# Editing a minibinder against an integron gene cassette protein

Target, an integron gene cassette protein from Gammaproteobacteria: MTQDHLLPSDDELYRRVYEIAHYLWDPIGISEHPEAHDEYSGYLVALFGRAKTGDVGAIVEYMKWAETEHMGLSFNRENAERAAKALVAWKHFIDEHA

Starting binder: SEEAVERAVELVMREVKERYPEVFEEMPESEVRARARQLARFYLRLLRRRSGGGDEARLIEGAVEETIASLRKVYREKRRRRLQ

In silico complex, binder last:
């Protein structure tokens, strides 16, 4: 039941969230390692939910929390904003072509 | 384990301060330590999978080497972006 209720558009958005988190956001800097494919898996559900709202600010605030409170890094706002805008751009594109 | 991660971080910080102090030109010490912790945790997990289990001391040594290499790459990328 739970796995089968996802829409095809949700599935595509989730894949784009994975790609952006790993390759564009990548706050730790490990995207060059194929073995790191699951390093950001713990953030994907929250990023996906926020991306569905289309709210860049909400995504950036979550990324700020993740980078600072969870990972212990300094916040890279420019990179977070770039990644968040890409997520919302994908959300809009997917909605337009659903 | 977190014990292995913290051991690796201490060794990384010691070696970066001694051999690669230019890393601190782009990142304060607290940021370098936090990043080293995340990298060491990742590399210890990666190296354990590659070795199928193994000597903990060798895993720590390898994680230290990989973490330092990554920190130097982060330093070079930050410097490159600043110069653009």
């Amino acid at each position: 039941m739970t796995q089968d209720h996802l829409l095809p558009s949700d599935d595509e958005l989730y894949r784009r969230v994975y790609e952006i988190a790993h390759y564009l956001w990548d706050p730790i800097g490990i995207s060059e390692h194929p073995e790191a494919h699951d390093e950001y898996s713990g953030y994907l559900v929250a990023l996906f939910g926020r991306a569905k709202t289309g709210d860049v600010g909400a995504i950036v605030e979550y990324m700020k929390w993740a980078e600072t409170e969870h990972m212990g890094l300094s916040f890279n706002r420019e990179n977070a904003e770039r990644a968040a805008k890409a997520l919302v751009a994908w959300k809009h594109f997917i909605d337009e072509h659903a | 384990s977190e014990e292995a991660v913290e051991r690796a971080v201490e060794l990384v910080m010691r070696e970066v301060k001694e051999r690669y102090p230019e890393v601190f030109e782009e990142m304060p010490e607290s940021e370098v330590r936090a990043r080293a912790r995340q990298l060491a945790r990742f590399y210890l997990r990666l190296l354990r999978r590659r070795s199928g289990g193994g000597d903990e001391a060798r895993l720590i040594e390898g994680a230290v080497e990989e973490t330092i290499a990554s920190l130097r790459k982060v330093y070079r990328e930050k410097r490159r972006r600043r110069l653009q």

None of these binders was made or tested; all structures and outcomes were computed.

## Round 1: F to Y at position 42, R to N at position 50

With these edits built in, the binder was predicted to be a far looser partner than the starting design. On its third helix, F42 had rested against target I30, H33, E35, A36 and E39, while R50 had formed a salt bridge with target E35. The variant could not be placed reliably. Burying a hydroxyl or losing the charge pair may have been costly, and neither edit was kept.

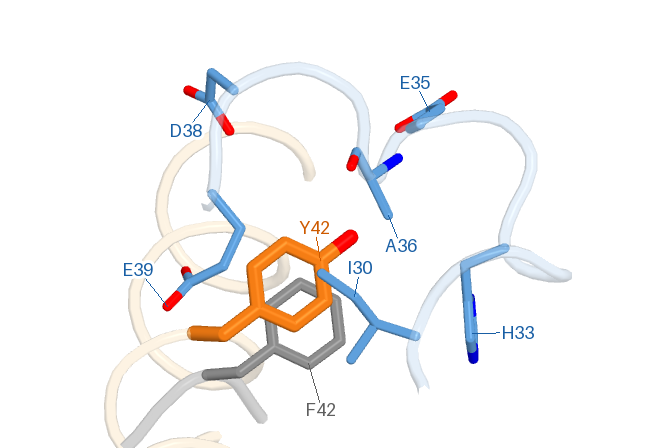
F to Y at position 42 (old side chain gray, new orange) with target I30, H33, E35, A36 and E39 (blue). Each close-up shows one of several predicted models, with close polar atoms joined by dashes; some don't hold up in repeat predictions, and the text doesn't count them.

## Round 2: R to K at position 35, L to V at position 39

The predicted interface was worse than the starting one, so both edits were dropped. Binder R35 had hydrogen-bonded to the backbone of target P27 and I28, and binder L39 had leaned on that same I28. The new pose was uncertain, but lysine's fewer hydrogen-bond donors or valine's shorter reach could have suited this loop poorly.

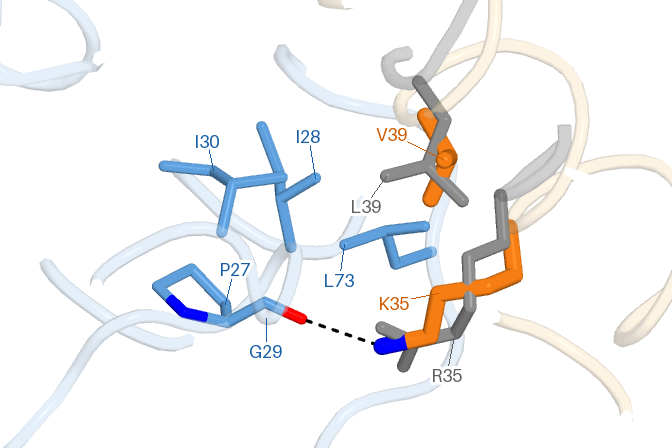
R to K at position 35 and L to V at position 39, with target P27 and I28.

## Round 3: E to R at position 6, L to M at position 46

Against the target, this variant performed better in prediction and became the best design so far. Binder position 6 made no lasting contact before or after, and M46 lay against target E35 as leucine had. Binder R81 no longer sat near the like-charged target R82. That relief or methionine's flexibility may have helped, but neither edit was isolated.

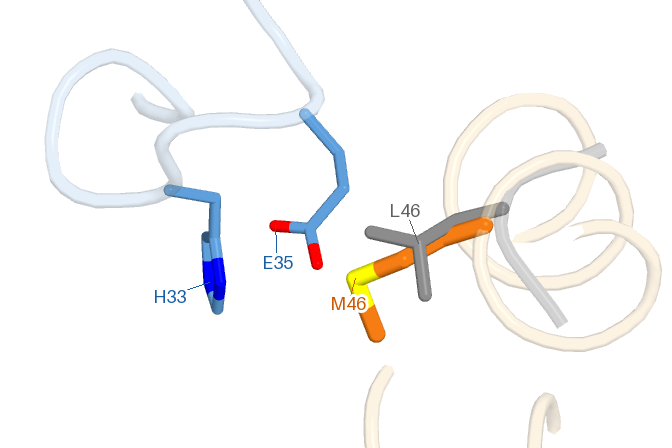
L to M at position 46, with target H33 and E35.

## Round 4: Y to I at position 43, K to R at position 73

This variant was expected to lose much affinity and was set aside. Binder Y43 had packed against target H33 and hydrogen-bonded to it, while binder K73, on the fourth helix, had paired with target E32. No dependable pose emerged. Arginine kept the charge whereas isoleucine gave up both ring and hydroxyl, making position 43 the likelier cause.

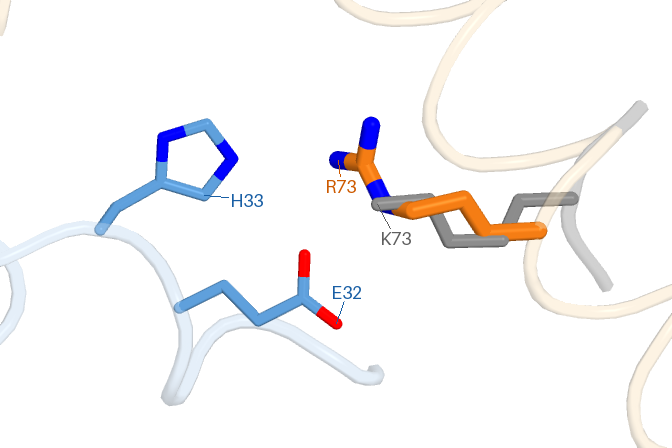
K to R at position 73, with target E32 and H33.

## Round 5: Q to H at position 38

Assessed computationally, this binder outperformed the best design so far, and the edit was carried forward. Like glutamine, binder H38 nestled against target I28 and M71 and hydrogen-bonded to the latter's backbone. Elsewhere, binder E31 gained contact with target L73, and binder R81 again approached target R82. The flat, stiffer ring perhaps fitted more snugly while preserving the hydrogen bond.

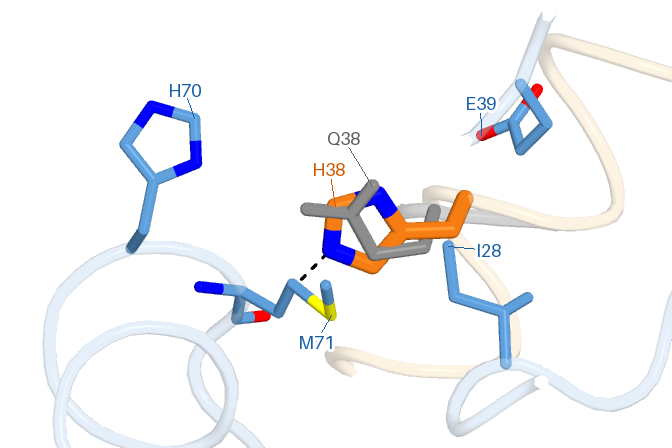
Q to H at position 38, with target I28 and M71.

## Round 6: Y to H at position 43, R to L at position 45

According to the model, these edits probably lowered affinity sharply, and they were discarded. Binder H43 still touched target H33 but lacked tyrosine's hydrogen bond. Binder R45 had only grazed target E35, D38 and E39, and leucine made no regular contact. Either the missing bond or the loss of positive charge near this acidic patch could have been responsible.

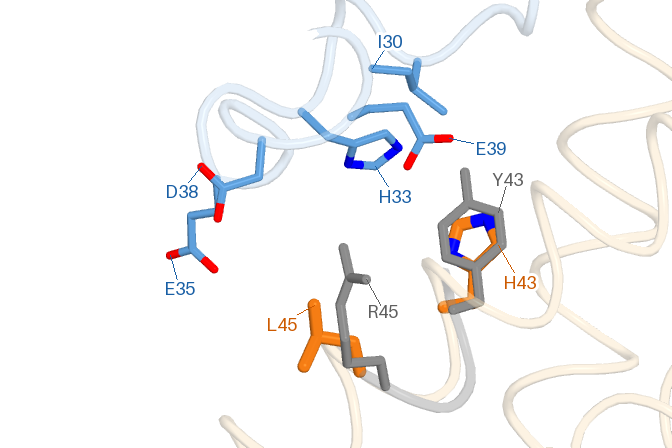
Y to H at position 43 and R to L at position 45, with target H33, E35, D38 and E39.

## Round 7: L to M at position 39, Y to W at position 43

Introducing this pair gave a looser predicted partner, leaving the best design so far unchanged. Binder M39 retained leucine's contacts with target I28 and I30. Binder W43 lay against target H33 without the hydrogen bond, suggesting that a ring alone was insufficient, although methionine may have contributed.

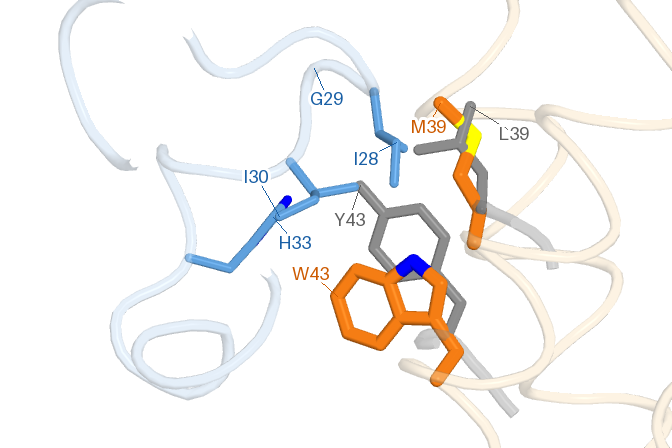
L to M at position 39 and Y to W at position 43, with target I28, I30 and H33.

## Round 8: E to D at position 31, L to D at position 39

The computed interface was far worse than that of the best design so far, and the pair was rejected. Binder E31 had touched target L73 and S74, hydrogen-bonding to the serine, and binder L39 had covered target I28 and I30. The variant's placement was unclear, but a carboxylate facing two hydrophobic isoleucines was a plausible liability.

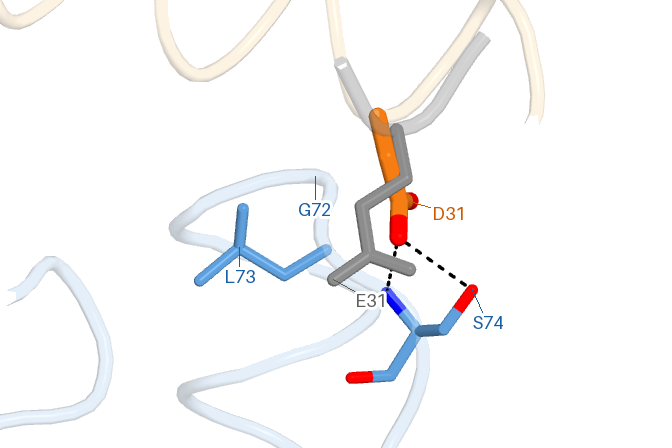
E to D at position 31, with target G72, L73 and S74.

## Round 9: F to Y at position 42, R to L at position 50

Modelled against the target, this variant performed far worse than the best design so far and was dropped. Binder F42 had contacted target H33, E35 and A36, and no trustworthy pose showed where tyrosine went. Leucine could not replace the salt bridge from binder R50 to target E35, so the two possible causes from round 1 remained entangled.

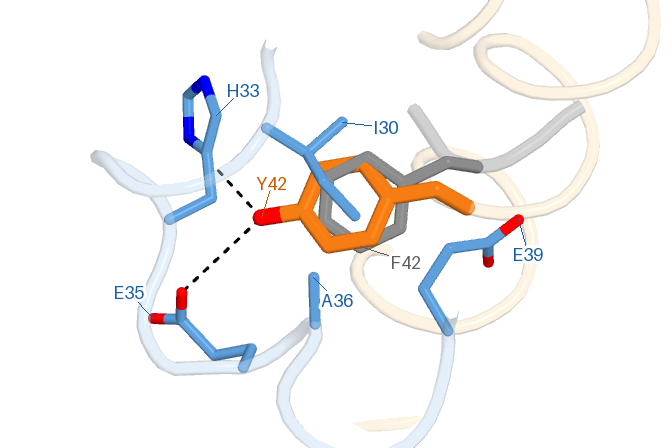
F to Y at position 42, with target H33, E35 and A36.

## Round 10: Y to H at position 20, R to G at position 37

This variant was predicted to gain affinity, and both edits were kept. Binder position 20, in a loop, had no persistent target contact with either residue. Binder R37 had merely brushed target M71, and glycine gave up even that. The contacts did not explain the gain.

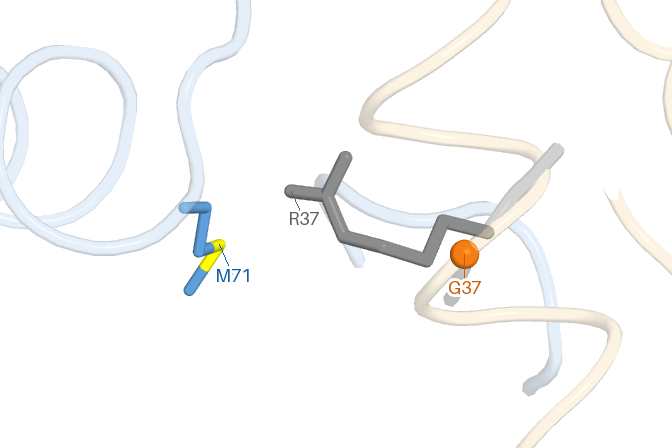
R to G at position 37, with target M71.

## Round 11: R to A at position 50, K to L at position 73

In the computed assessment, this binder fell far short of the best design so far and was not retained. The edits removed the charges behind two salt bridges, binder R50 to target E35 and binder K73 to target E32. The pose became uncertain, consistent with at least one bridge helping to anchor the binder.

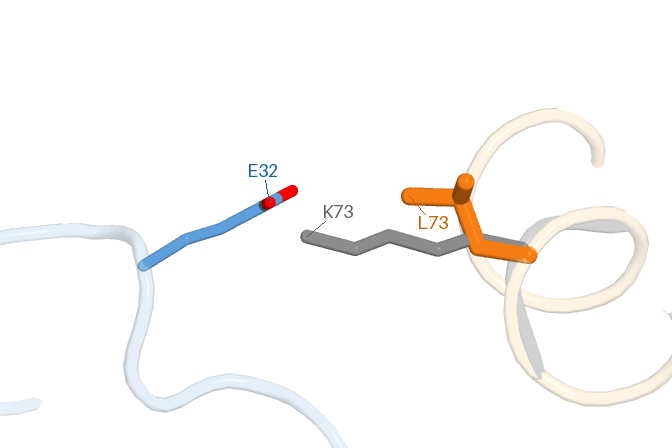
K to L at position 73, with target E32 and the variant laid onto the earlier pose.

## Round 12: F to Y at position 42, K to E at position 73

The model indicated that this pair probably cut affinity greatly, so it was discarded. Of phenylalanine's contacts, binder Y42 kept only target H33, and binder L39 lost target I30. Binder E73, now negative, no longer engaged target E32. Tyrosine may have fitted poorly, but it had always arrived alongside the loss of a salt bridge.

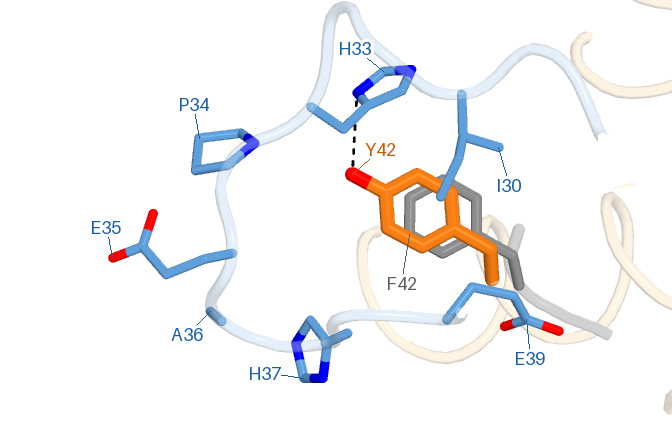
F to Y at position 42, with target I30, H33, E35 and A36.

## Round 13: E to T at position 31, M to E at position 46

Carrying these edits, the binder was modelled as a much looser partner, and neither was adopted. Binder T31 still touched target L73 and hydrogen-bonded to the backbone of target S74. Binder E46, however, placed a negative charge against target E35, whose salt bridge to binder R50 disappeared. Repulsion seemed the likelier explanation.

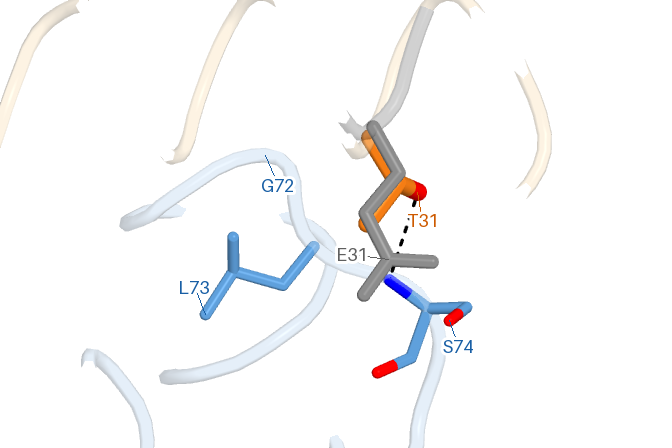
E to T at position 31, with target L73 and S74.

## Round 14: A to P at position 34, L to E at position 39

The predicted interface was much poorer than that of the best design so far, which stayed in place. Binder A34 had sat against target G72, and binder L39 against target I28 and I30. The binder now adopted a different pose, with its P34 skimming target W65 and its E39 forming a salt bridge with target R50. Proline may have strained the helix, or glutamate disfavored the hydrophobic patch.

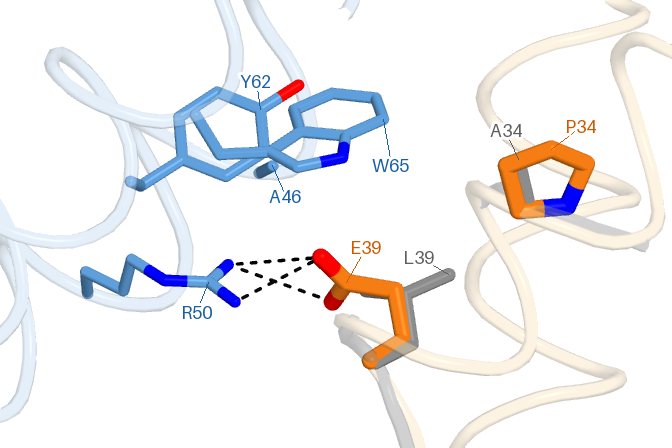
A to P at position 34 and L to E at position 39, with target R50 and W65 and the old binder laid onto the new pose.

## Round 15: P to S at position 28, F to T at position 42

This variant's predicted performance against the target was far below the best design so far, and it was set aside. Binder S28 lost proline's faint contact with target S74. Binder T42 kept target A36 and hydrogen-bonded to target E39, but lost target H33 and E35. A small polar side chain possibly left this site underfilled.

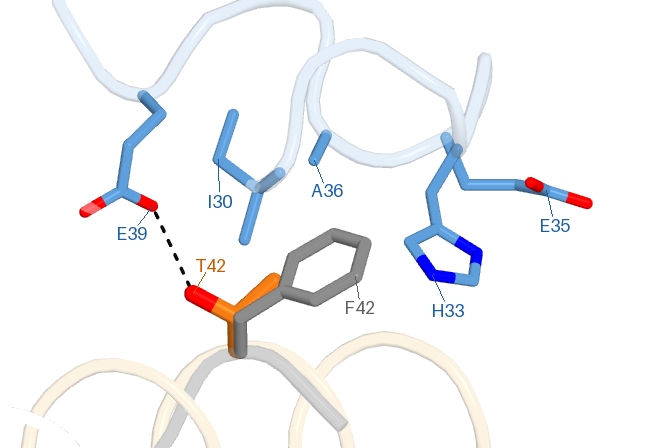
F to T at position 42, with target H33, E35, A36 and E39.

## Round 16: E to D at position 31, F to L at position 42

This variant was computed to gain affinity and became the best design so far. Binder D31 stayed against target L73 and S74, now hydrogen-bonding to the serine's backbone. Binder L42 kept target A36 and traded target H33 and E35 for I30, which binder L39 stopped touching. Leucine may have matched these nonpolar neighbors well, though neither edit could be credited alone. The result also pointed to position 39 as the trouble in round 8.

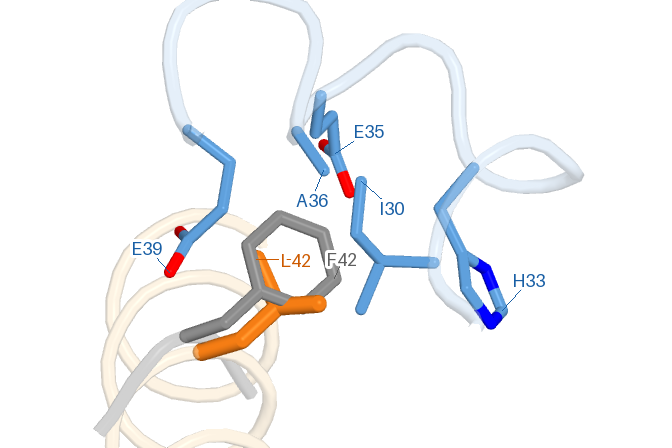
F to L at position 42, with target I30, H33, E35 and A36.

## Round 17: M to I at position 46

On assessment, this binder was predicted to perform about like the best design so far, so methionine stayed. Binder I46 likewise rested on target E35, suggesting that either hydrophobic shape served. A new salt bridge between binder R45 and target D38 brought no evident advantage.

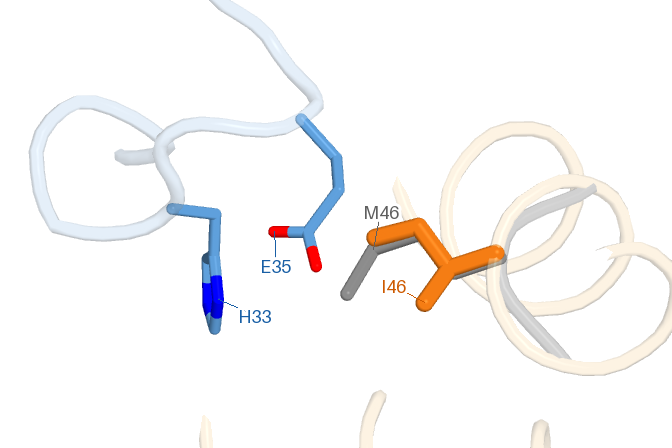
M to I at position 46, with target H33 and E35.

## The resulting design

The best design overall came from round 16: SEEAVRRAVELVMREVKERHPEVFEEMPESDVRARAGHLARLYLRMLRRRSGGGDEARLIEGAVEETIASLRKVYREKRRRRLQ

It was predicted to bind far better than the start, with a confidently modelled interface. It carried E to R at position 6, Y to H at 20, E to D at 31, R to G at 37, Q to H at 38, F to L at 42 and L to M at 46.

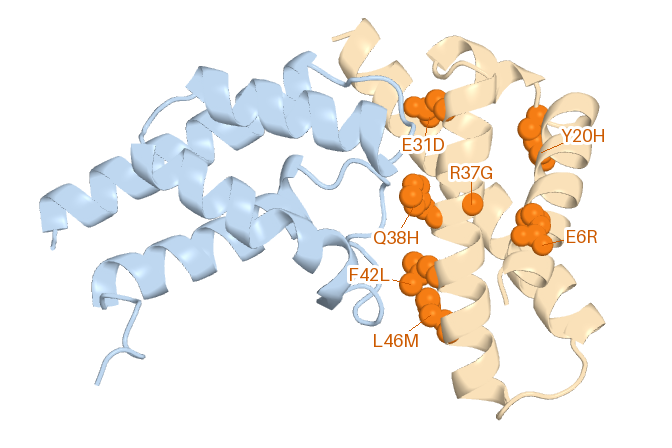
The final complex, with the target pale blue, the binder pale orange and the changed side chains as orange spheres.

## What this target wants from a binder

The predictions favored an interface carried mainly by the binder's third helix. At its hydrophobic center, leucines at binder positions 39 and 42 covered target I28, I30 and A36, and methionine or isoleucine at 46 lay against target E35.

Around that center, the favored design made hydrogen bonds to the target's backbone: binder D31 to target S74, binder R35 to target P27 and I28, and binder H38 to target M71. H38 was the only gain traced to a single edit. Tyrosine was preferred at binder position 43, offering target H33 both a ring and a hydrogen bond, as were positive side chains at 50 and 73, opposite target E35 and E32.

Although the evidence came from paired edits, the predictions argued against acidic residues at binder positions 39, 46 and 73, tyrosine or threonine at 42, proline at 34, replacing Y43, and removing the charge at 50 or 73.